The starting design is a 79-residue minibinder that rests two helices and their connecting loop against a bacterial enzyme, N,N'-diacetylbacillosaminyl-diphospho-undecaprenol alpha-1,3-N-acetylgalactosaminyltransferase.

Starting design: MKTLMERAIELAAALREELRKDVADYRQFMKENPDSDKLPDSEGSSRYSRLIYKRRQNRRAMKKLLEPAEKEEELLAKQ

Target: MDPVLFKFTPEPAGIPVVMLASRLLFDKGVGELVEAARLLKSRGVKCRVALVGEPDPGNPASIPVECLLQWQKEGHTEWWGRRGDMAEVLALANLVVLPSYREGLPKILLEAASCGRAIIAADVPGCREIVIHGKNGILVPVRDPAALAEAVEELLKKPALRAQMGAEGRKLVVKEFSEERVVQETLALYDRLVGKAGAGK

Predicted structure:
């Protein structure tokens, strides 16, 4: 993750944007996010839910284009398509969500945190590498649209907490996931330990 | 017979060389393929993820060895 490219930006003003950016697969929890959007709307919570990316037709979990268009027509989500300008796109989000059923190390969450965005993610090992529940985001159970909606609503209602979580998230990923800085610090640690062998002669 | 600190130093030397190689390989790949990390699950993103995951695992292993190594070193210094 490049913290110069994914620099901190202030959250956008106006109606909050809740963003999921990935390949558009059901396994990414897009269906759960759509249901959470319905719940938020029924509670009168004002937000825009943005889906950034494309279906992957070779994947059996791929979301059909007609589903994306229908959800947009119903006013639940906005489909923004595939984007190559993710640093600028993430600057348009107030909150980034990834309610995925499983992840390796999701680079999109590193990028979102680097931009200073609070994160709501599924409580799975890959997401737990990045999200420390209550510090830089909220972890929710997989396949739980109600818990997702509650977490989204909480952070939408608490902009100061959201900003604090975003700041903590950037601090963490720059420290732990910035290639240049962390590689240099890690090599320096190893150099010091190897230097003990020379000094112990 | 090696002390725990001597084992930690040997591990650090091996991990140092491995990290240098892994970073150089990643940087060379990205130099040759500058757009390969712009999408999720792309080759550039996968290489980044493997580099970072491996580094984190190795750091955890080093910490697990250093804690008892420092304690052993302290005890030996009292003799």
């Amino acid at each position: 993750m490049d913290p110069v490219l994914f620099k901190f930006t202030p959250e956008p003003a106006g109606i909050p944007v809740v963003m999921l950016a990935s390949r558009l697969l059901f396994d990414k929890g897009v269906g759960e996010l759509v249901e959470a959007a319905r719940l938020l709307k029924s509670r009168g919570v004002k937000c825009r839910v943005a889906l950034v990316g494309e279906p992957d037709p070779g994947n059996p979990a791929s979301i059909p284009v007609e589903c994306l268009l229908q959800w947009q027509k119903e006013g639940h989500t906005e489909w923004w398509g595939r984007r190559g300008d993710m640093a600028e796109v993430l600057a348009l989000a107030n909150l980034v969500v990834l309610p995925s059923y499983r992840e390796g190390l999701p680079k999109i969450l590193l990028e979102a945190a680097s931009c200073g965005r609070a994160i709501i993610a599924a409580d799975v090992p890959g997401c737990r590498e990045i999200v420390i529940h209550g510090k830089n985001g909220i972890l929710v159970p997989v396949r739980d649209p109600a818990a997702l909606a509650e977490a989204v609503e909480e952070l939408l209602k608490k902009p100061a907490l959201r900003a604090q979580m975003g700041a903590e998230g950037r601090k963490l990923v720059v420290k732990e996931f910035s290639e240049e800085r962390v590689v240099q610090e890690t090599l320096a640690l190893y150099d010091r330990l190897v230097g003990k062998a020379g000094a112990g002669k | 017979m090696k002390t725990l600190m001597e084992r930690a130093i040997e591990l650090a030397a091996a991990l140092r060389e491995e990290l240098r190689k892994d970073v150089a390989d990643y940087r060379q790949f990205m130099k040759e393929n500058p757009d390969s990390d712009k999408l999720p699950d792309s080759e550039g993103s996968s290489r980044y993820s493997r580099l970072i995951y491996k580094r984190r695992q190795n750091r955890r292993a080093m910490k697990k060895l250093l804690e008892p190594a420092e304690k052993e070193e302290e005890l030996l210094a009292k003799q």

Binder helix 1 lies along the target's C-terminal helix, the loop reaches target R23 and K107, and helix 2 meets target L105, F177 and the acidic E129 and E176. All structures and outcomes here are computed, not measured. Each variant edits the parent, meaning the best design so far.

## Variant 1

Problem: Binder Y48 hydrogen-bonds to the target backbone at M1 and F177 and leans on M1 and K107. Where does Y to L at position 48 land relative to the parent?

Solution: Below it, in the prediction. Leucine keeps no lasting target contact, probably because it lacks tyrosine's reach and hydroxyl.

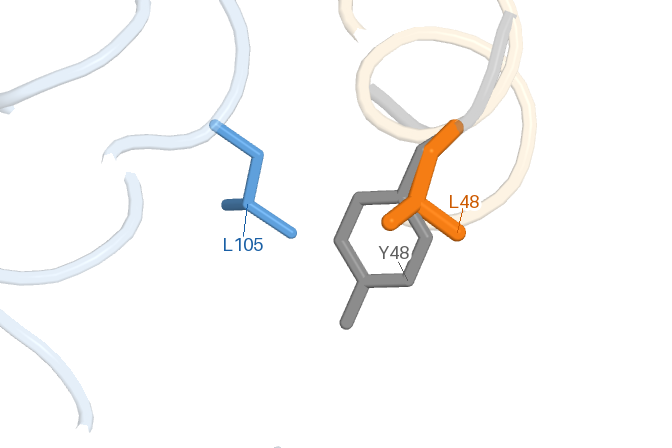
Y to L at position 48 near target L105, with the parent overlaid on the new pose (old side chain gray, new orange, target blue). These views use one predicted model apiece and draw its polar contacts as dashes; the discussion ignores those that don't recur across predictions.

## Variant 2

Problem: Binder A12 nestles against target Y190 and L193. Does A to Y at position 12 push predicted affinity up or down?

Solution: Far down. No reliable pose emerges, suggesting that a large ring cannot fit between these helices.

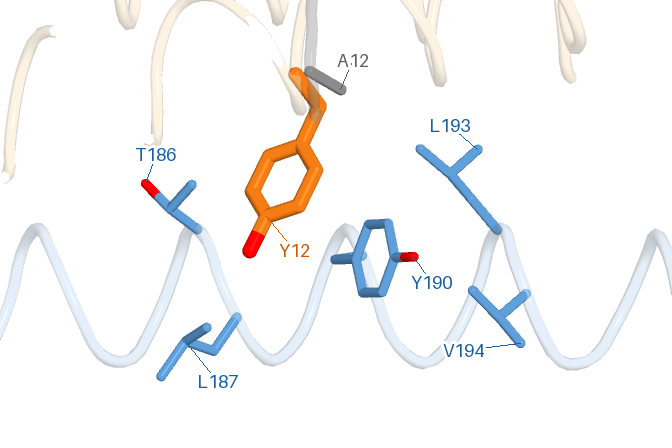
A to Y at position 12, with target Y190 and L193.

## Variant 3

Problem: Binder R56 forms salt bridges with target E129 and E176 and touches F177. Would R to W at position 56 outcompete the parent?

Solution: No, it is predicted to lose. Tryptophan merely rests against E129, and the missing salt bridges are the likely cost.

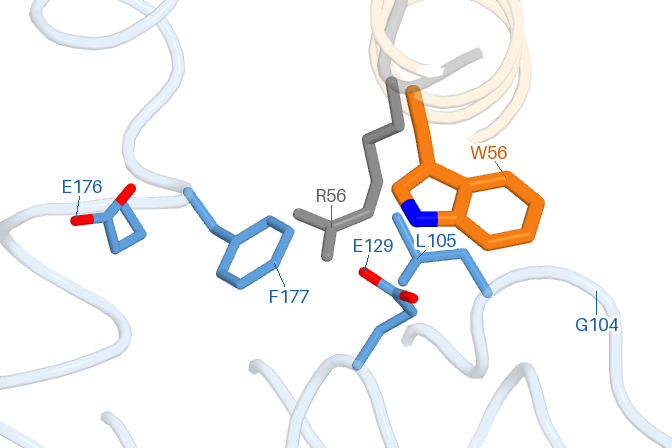
R to W at position 56, with target E129, E176 and F177.

## Variant 4

Problem: Binder S49 hydrogen-bonds to the backbone of target L105. Is the predicted effect of S to G at position 49 positive, negative or null?

Solution: Positive, and this becomes the parent. Glycine only grazes L105, but binder P40 and S45 gain contacts with target A21 and K107, respectively. Removing the side chain may let this region settle closer.

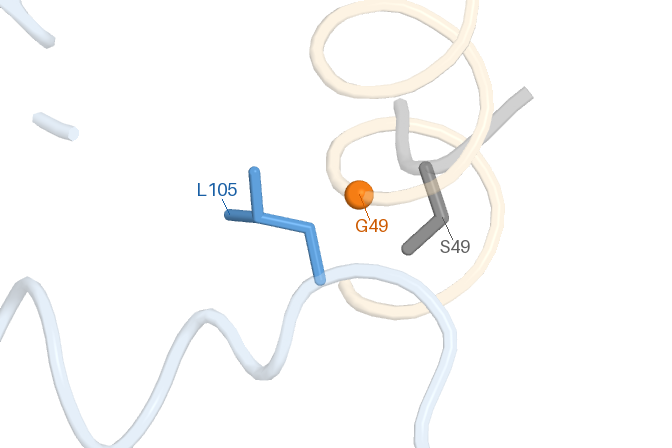
S to G at position 49, with target L105.

## Variant 5

Problem: Binder Y48 retains its earlier contacts and now also touches target E179. Is Y to D at position 48 harmful or helpful?

Solution: Very harmful, by prediction. The binder cannot be placed with confidence. Like leucine, aspartate presumably falls short of tyrosine's partners, and it adds negative charge near E179.

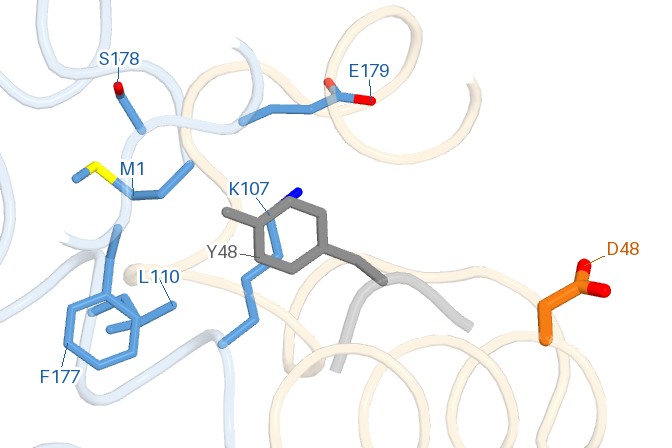
Y to D at position 48, overlaid on the parent's pose, with target M1, K107, F177 and E179.

## Variant 6

Problem: Binder L19 sits against target T186 and L187. With L to F at position 19, does predicted binding go down?

Solution: Yes, it drops. The ring also reaches target V183, but binder I9, A12 and Q57 lose contacts with target L193, Y190 and E129, respectively. The added bulk may shift the helices.

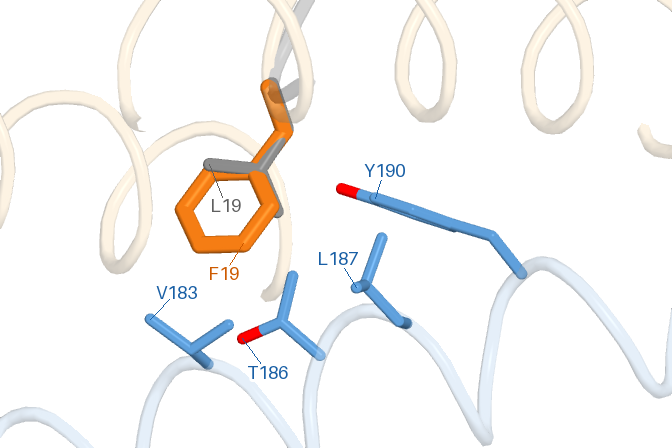
L to F at position 19, with target V183, T186 and L187.

## Variant 7

Problem: Binder R59 forms a salt bridge with target E185. Where does R to I at position 59 rank against the parent?

Solution: On par in the prediction, so the parent stays. Isoleucine meets target T186 and Y190, while binder M62 loses Y190. The new packing may offset the losses.

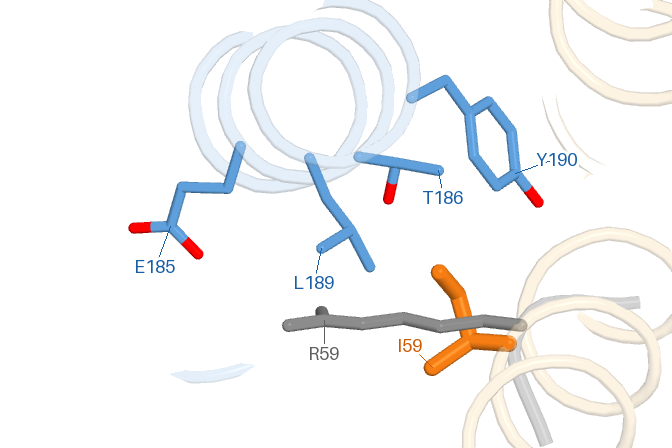
R to I at position 59, with target E185, T186 and Y190.

## Variant 8

Problem: Binder Q57 hydrogen-bonds to target E129. Does Q to V at position 57 move predicted affinity up or down?

Solution: Neither, it seems, and the edit is not kept. Valine makes no lasting contact, while binder I52 gains one with target E179. The hydrogen bond appears dispensable.

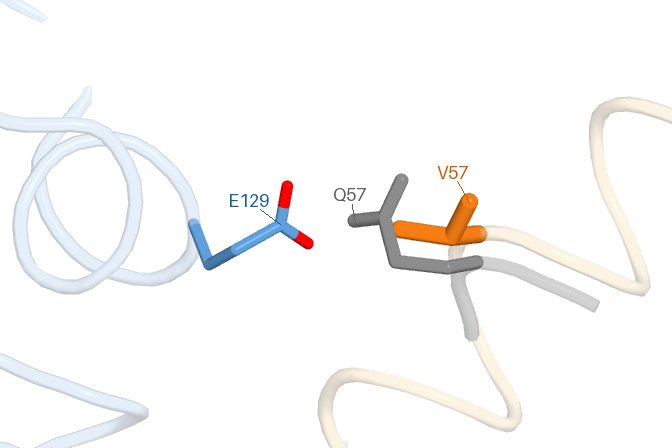
Q to V at position 57, with target E129.

## Variant 9

Problem: Binder R16 lies across target Y190 and V194 and pairs with D191. Would R to I at position 16 beat the parent?

Solution: No, it is predicted to lose badly. No dependable pose results. Short, branched isoleucine probably cannot replace arginine's combination of long-chain packing and charge.

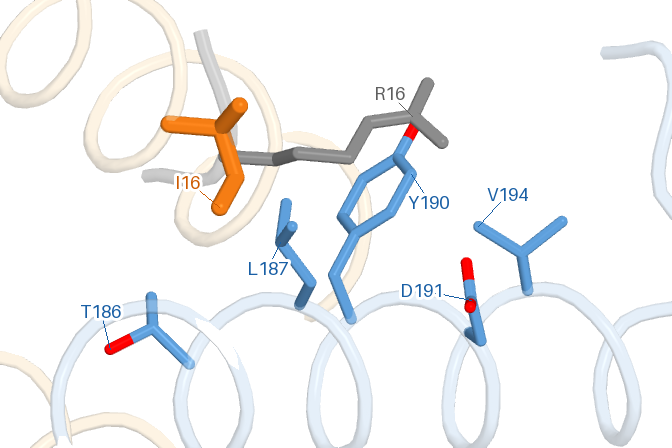
R to I at position 16, with target Y190, D191 and V194.

## Variant 10

Problem: Binder R20 also pairs with target D191. Is the effect of R to Y at position 20 on modelled affinity positive, negative or null?

Solution: Negative. Tyrosine touches target L187, while binder R16 and V23 lose target V194 and V183, respectively. The ring seems a poor trade for the salt bridge.

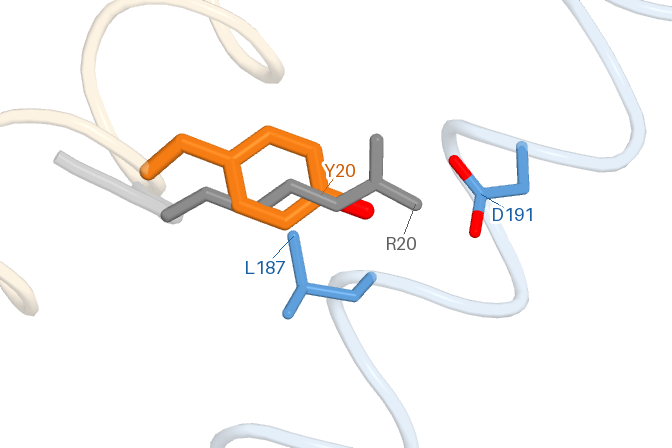
R to Y at position 20, with target L187 and D191.

## Variant 11

Problem: Binder A8, in helix 1, has no consistent target contact. Is A to V at position 8 harmful or helpful?

Solution: Helpful, by prediction, and this becomes the parent. Valine just brushes target L193, so the contacts do not readily explain the gain.

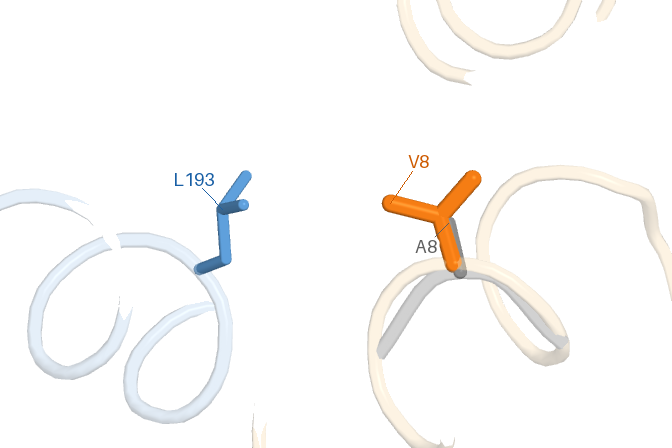
A to V at position 8, with target L193.

## Variant 12

Problem: Binder R56 still bridges target E129 and E176 and touches F177. With R to H at position 56, does predicted binding fall?

Solution: Yes, sharply. Histidine touches E176 and F177 and hydrogen-bonds to the E176 backbone, but the salt bridges vanish, as do hydrogen bonds from binder D41 and Q57 to target S22 and E129. Mostly uncharged, it probably shares tryptophan's inability to satisfy this acidic patch.

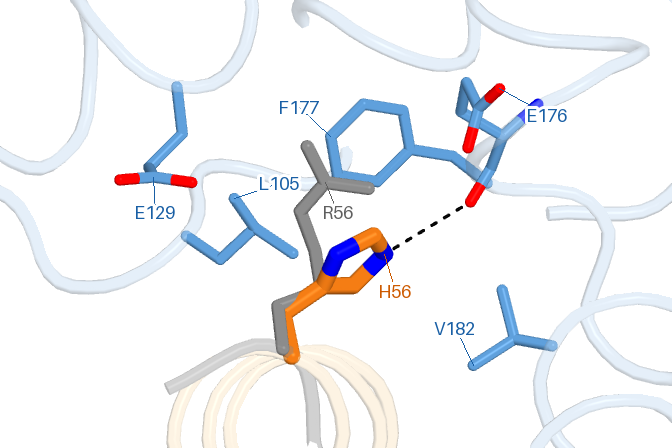
R to H at position 56, with target E129, E176 and F177.

## Variant 13

Problem: Binder loop residue D41 hydrogen-bonds to target S22 and R23 and forms salt bridges with R23 and K28. Where does D to K at position 41 land relative to the parent?

Solution: Far below it, as modelled. Lysine brings positive charge near target R23 and R82, and binder D37, L39 and P40 lose contacts. Repulsion likely displaces the loop.

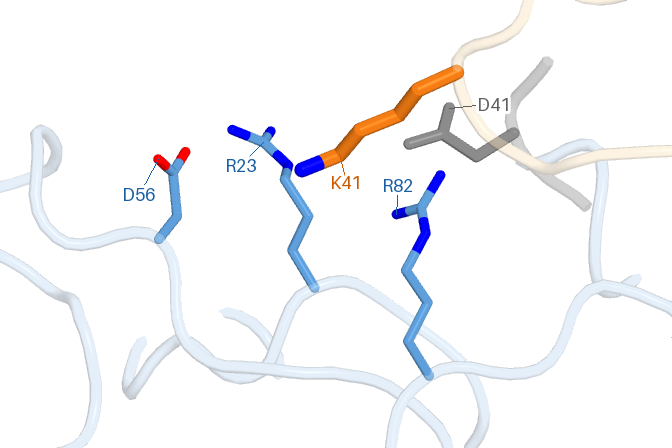
D to K at position 41, with the parent overlaid on the new pose near target R23 and R82.

## Variant 14

Problem: Binder K38 only skims target R83, G84 and M86. Does K to M at position 38 push predicted affinity up or down?

Solution: Steeply down. Methionine contacts target L5, and binder D41 loses its hydrogen bond to target S22. The loop may shift, though these changes hardly explain so large a drop.

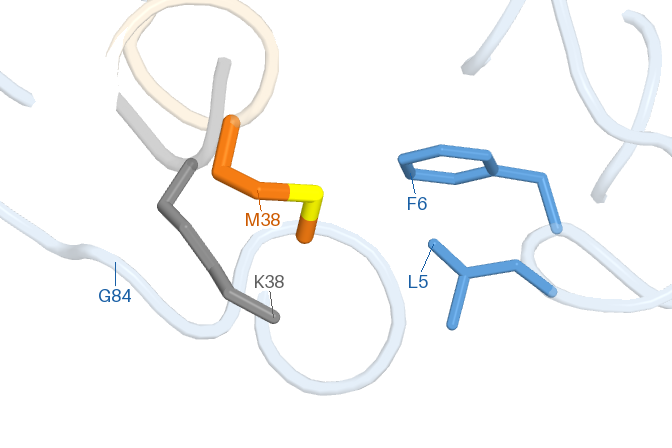
K to M at position 38, with target L5, F6 and G84.

## Variant 15

Problem: Binder R55 rests on target T186. Would R to A at position 55 outcompete the parent?

Solution: Yes, it is predicted to, and it becomes the parent. Alanine lightly touches target V182 and T186. Binder Y48 and R59 gain hydrogen bonds to the target backbone at E179 and V182, and binder R56 reaches V182, although binder I52 loses target F177. Less bulk may let helix 2 seat better.

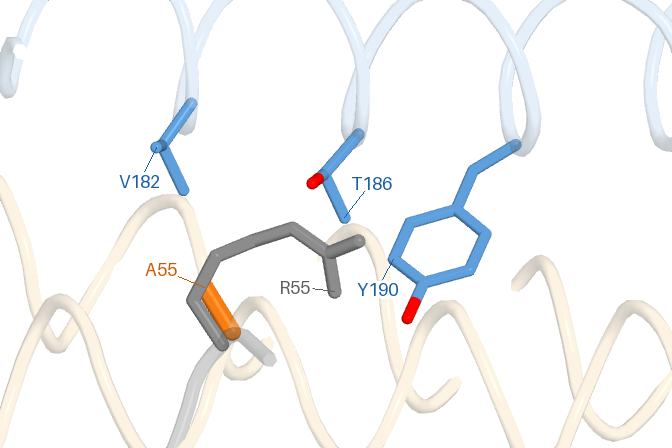
R to A at position 55, with target V182, T186 and Y190.

## Variant 16

Problem: Binder S45 lies against target K107. Is the predicted effect of S to A at position 45 positive, negative or null?

Solution: Null, so the parent stays. Alanine keeps the K107 contact, though binder Y26 loses target E179. The hydroxyl seems unnecessary.

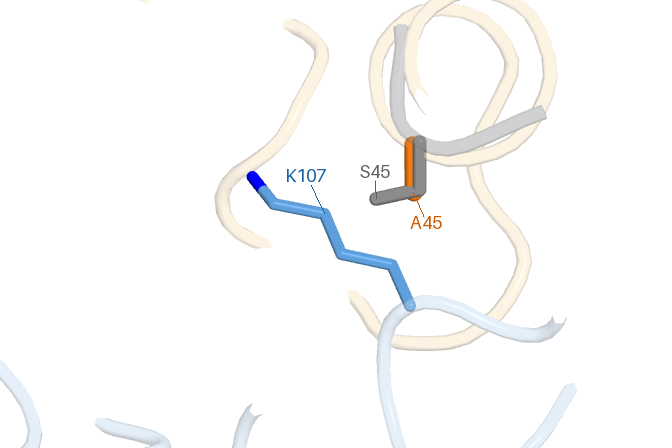
S to A at position 45, with target K107.

## Variant 17

Problem: Binder S45 still touches target K107. Is S to W at position 45 harmful or helpful?

Solution: Very harmful, by prediction. Tryptophan contacts target K107 and L110 and hydrogen-bonds to the L105 backbone, and binder I52 regains target F177. However, binder P40 loses target A21 and M86, and binder D41 its hydrogen bond to target S22. Unlike alanine, the ring probably pries the loop away.

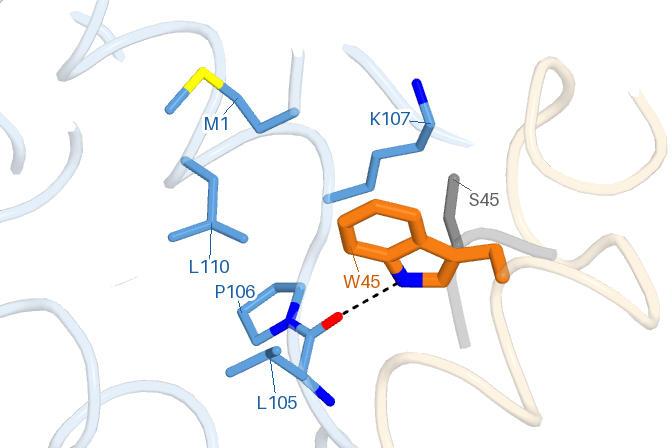
S to W at position 45, with target L105, K107 and L110.

## What the target wants

The best design is variant 15, combining S to G at position 49, A to V at position 8 and R to A at position 55. It has a confidently modelled interface and ranks far above the start in predicted binding.

Final design: MKTLMERVIELAAALREELRKDVADYRQFMKENPDSDKLPDSEGSSRYGRLIYKARQNRRAMKKLLEPAEKEEELLAKQ

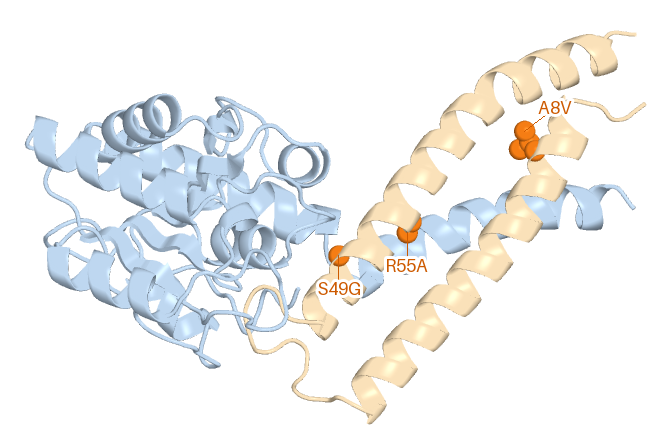
The final complex, with the target pale blue, the binder pale orange and the side chains that differ from the start as orange spheres.

On helix 1, the predictions favor arginines at positions 16 and 20 facing target D191, with valine at 8, alanine at 12 and leucine at 19. In the loop, they favor lysine at 38 and aspartate at 41, the latter facing target R23 and K28. On helix 2, they favor tyrosine at 48 to reach the target backbone, arginine at 56 for target E129 and E176, and small residues at 45, 49 and 55. Binder positions 57 and 59 tolerate the hydrophobic replacements tried. The predictions argue against extra bulk at 12, 19 or 45, shorter side chains at 48, and removing or reversing the charges at 16, 20, 38, 41 and 56.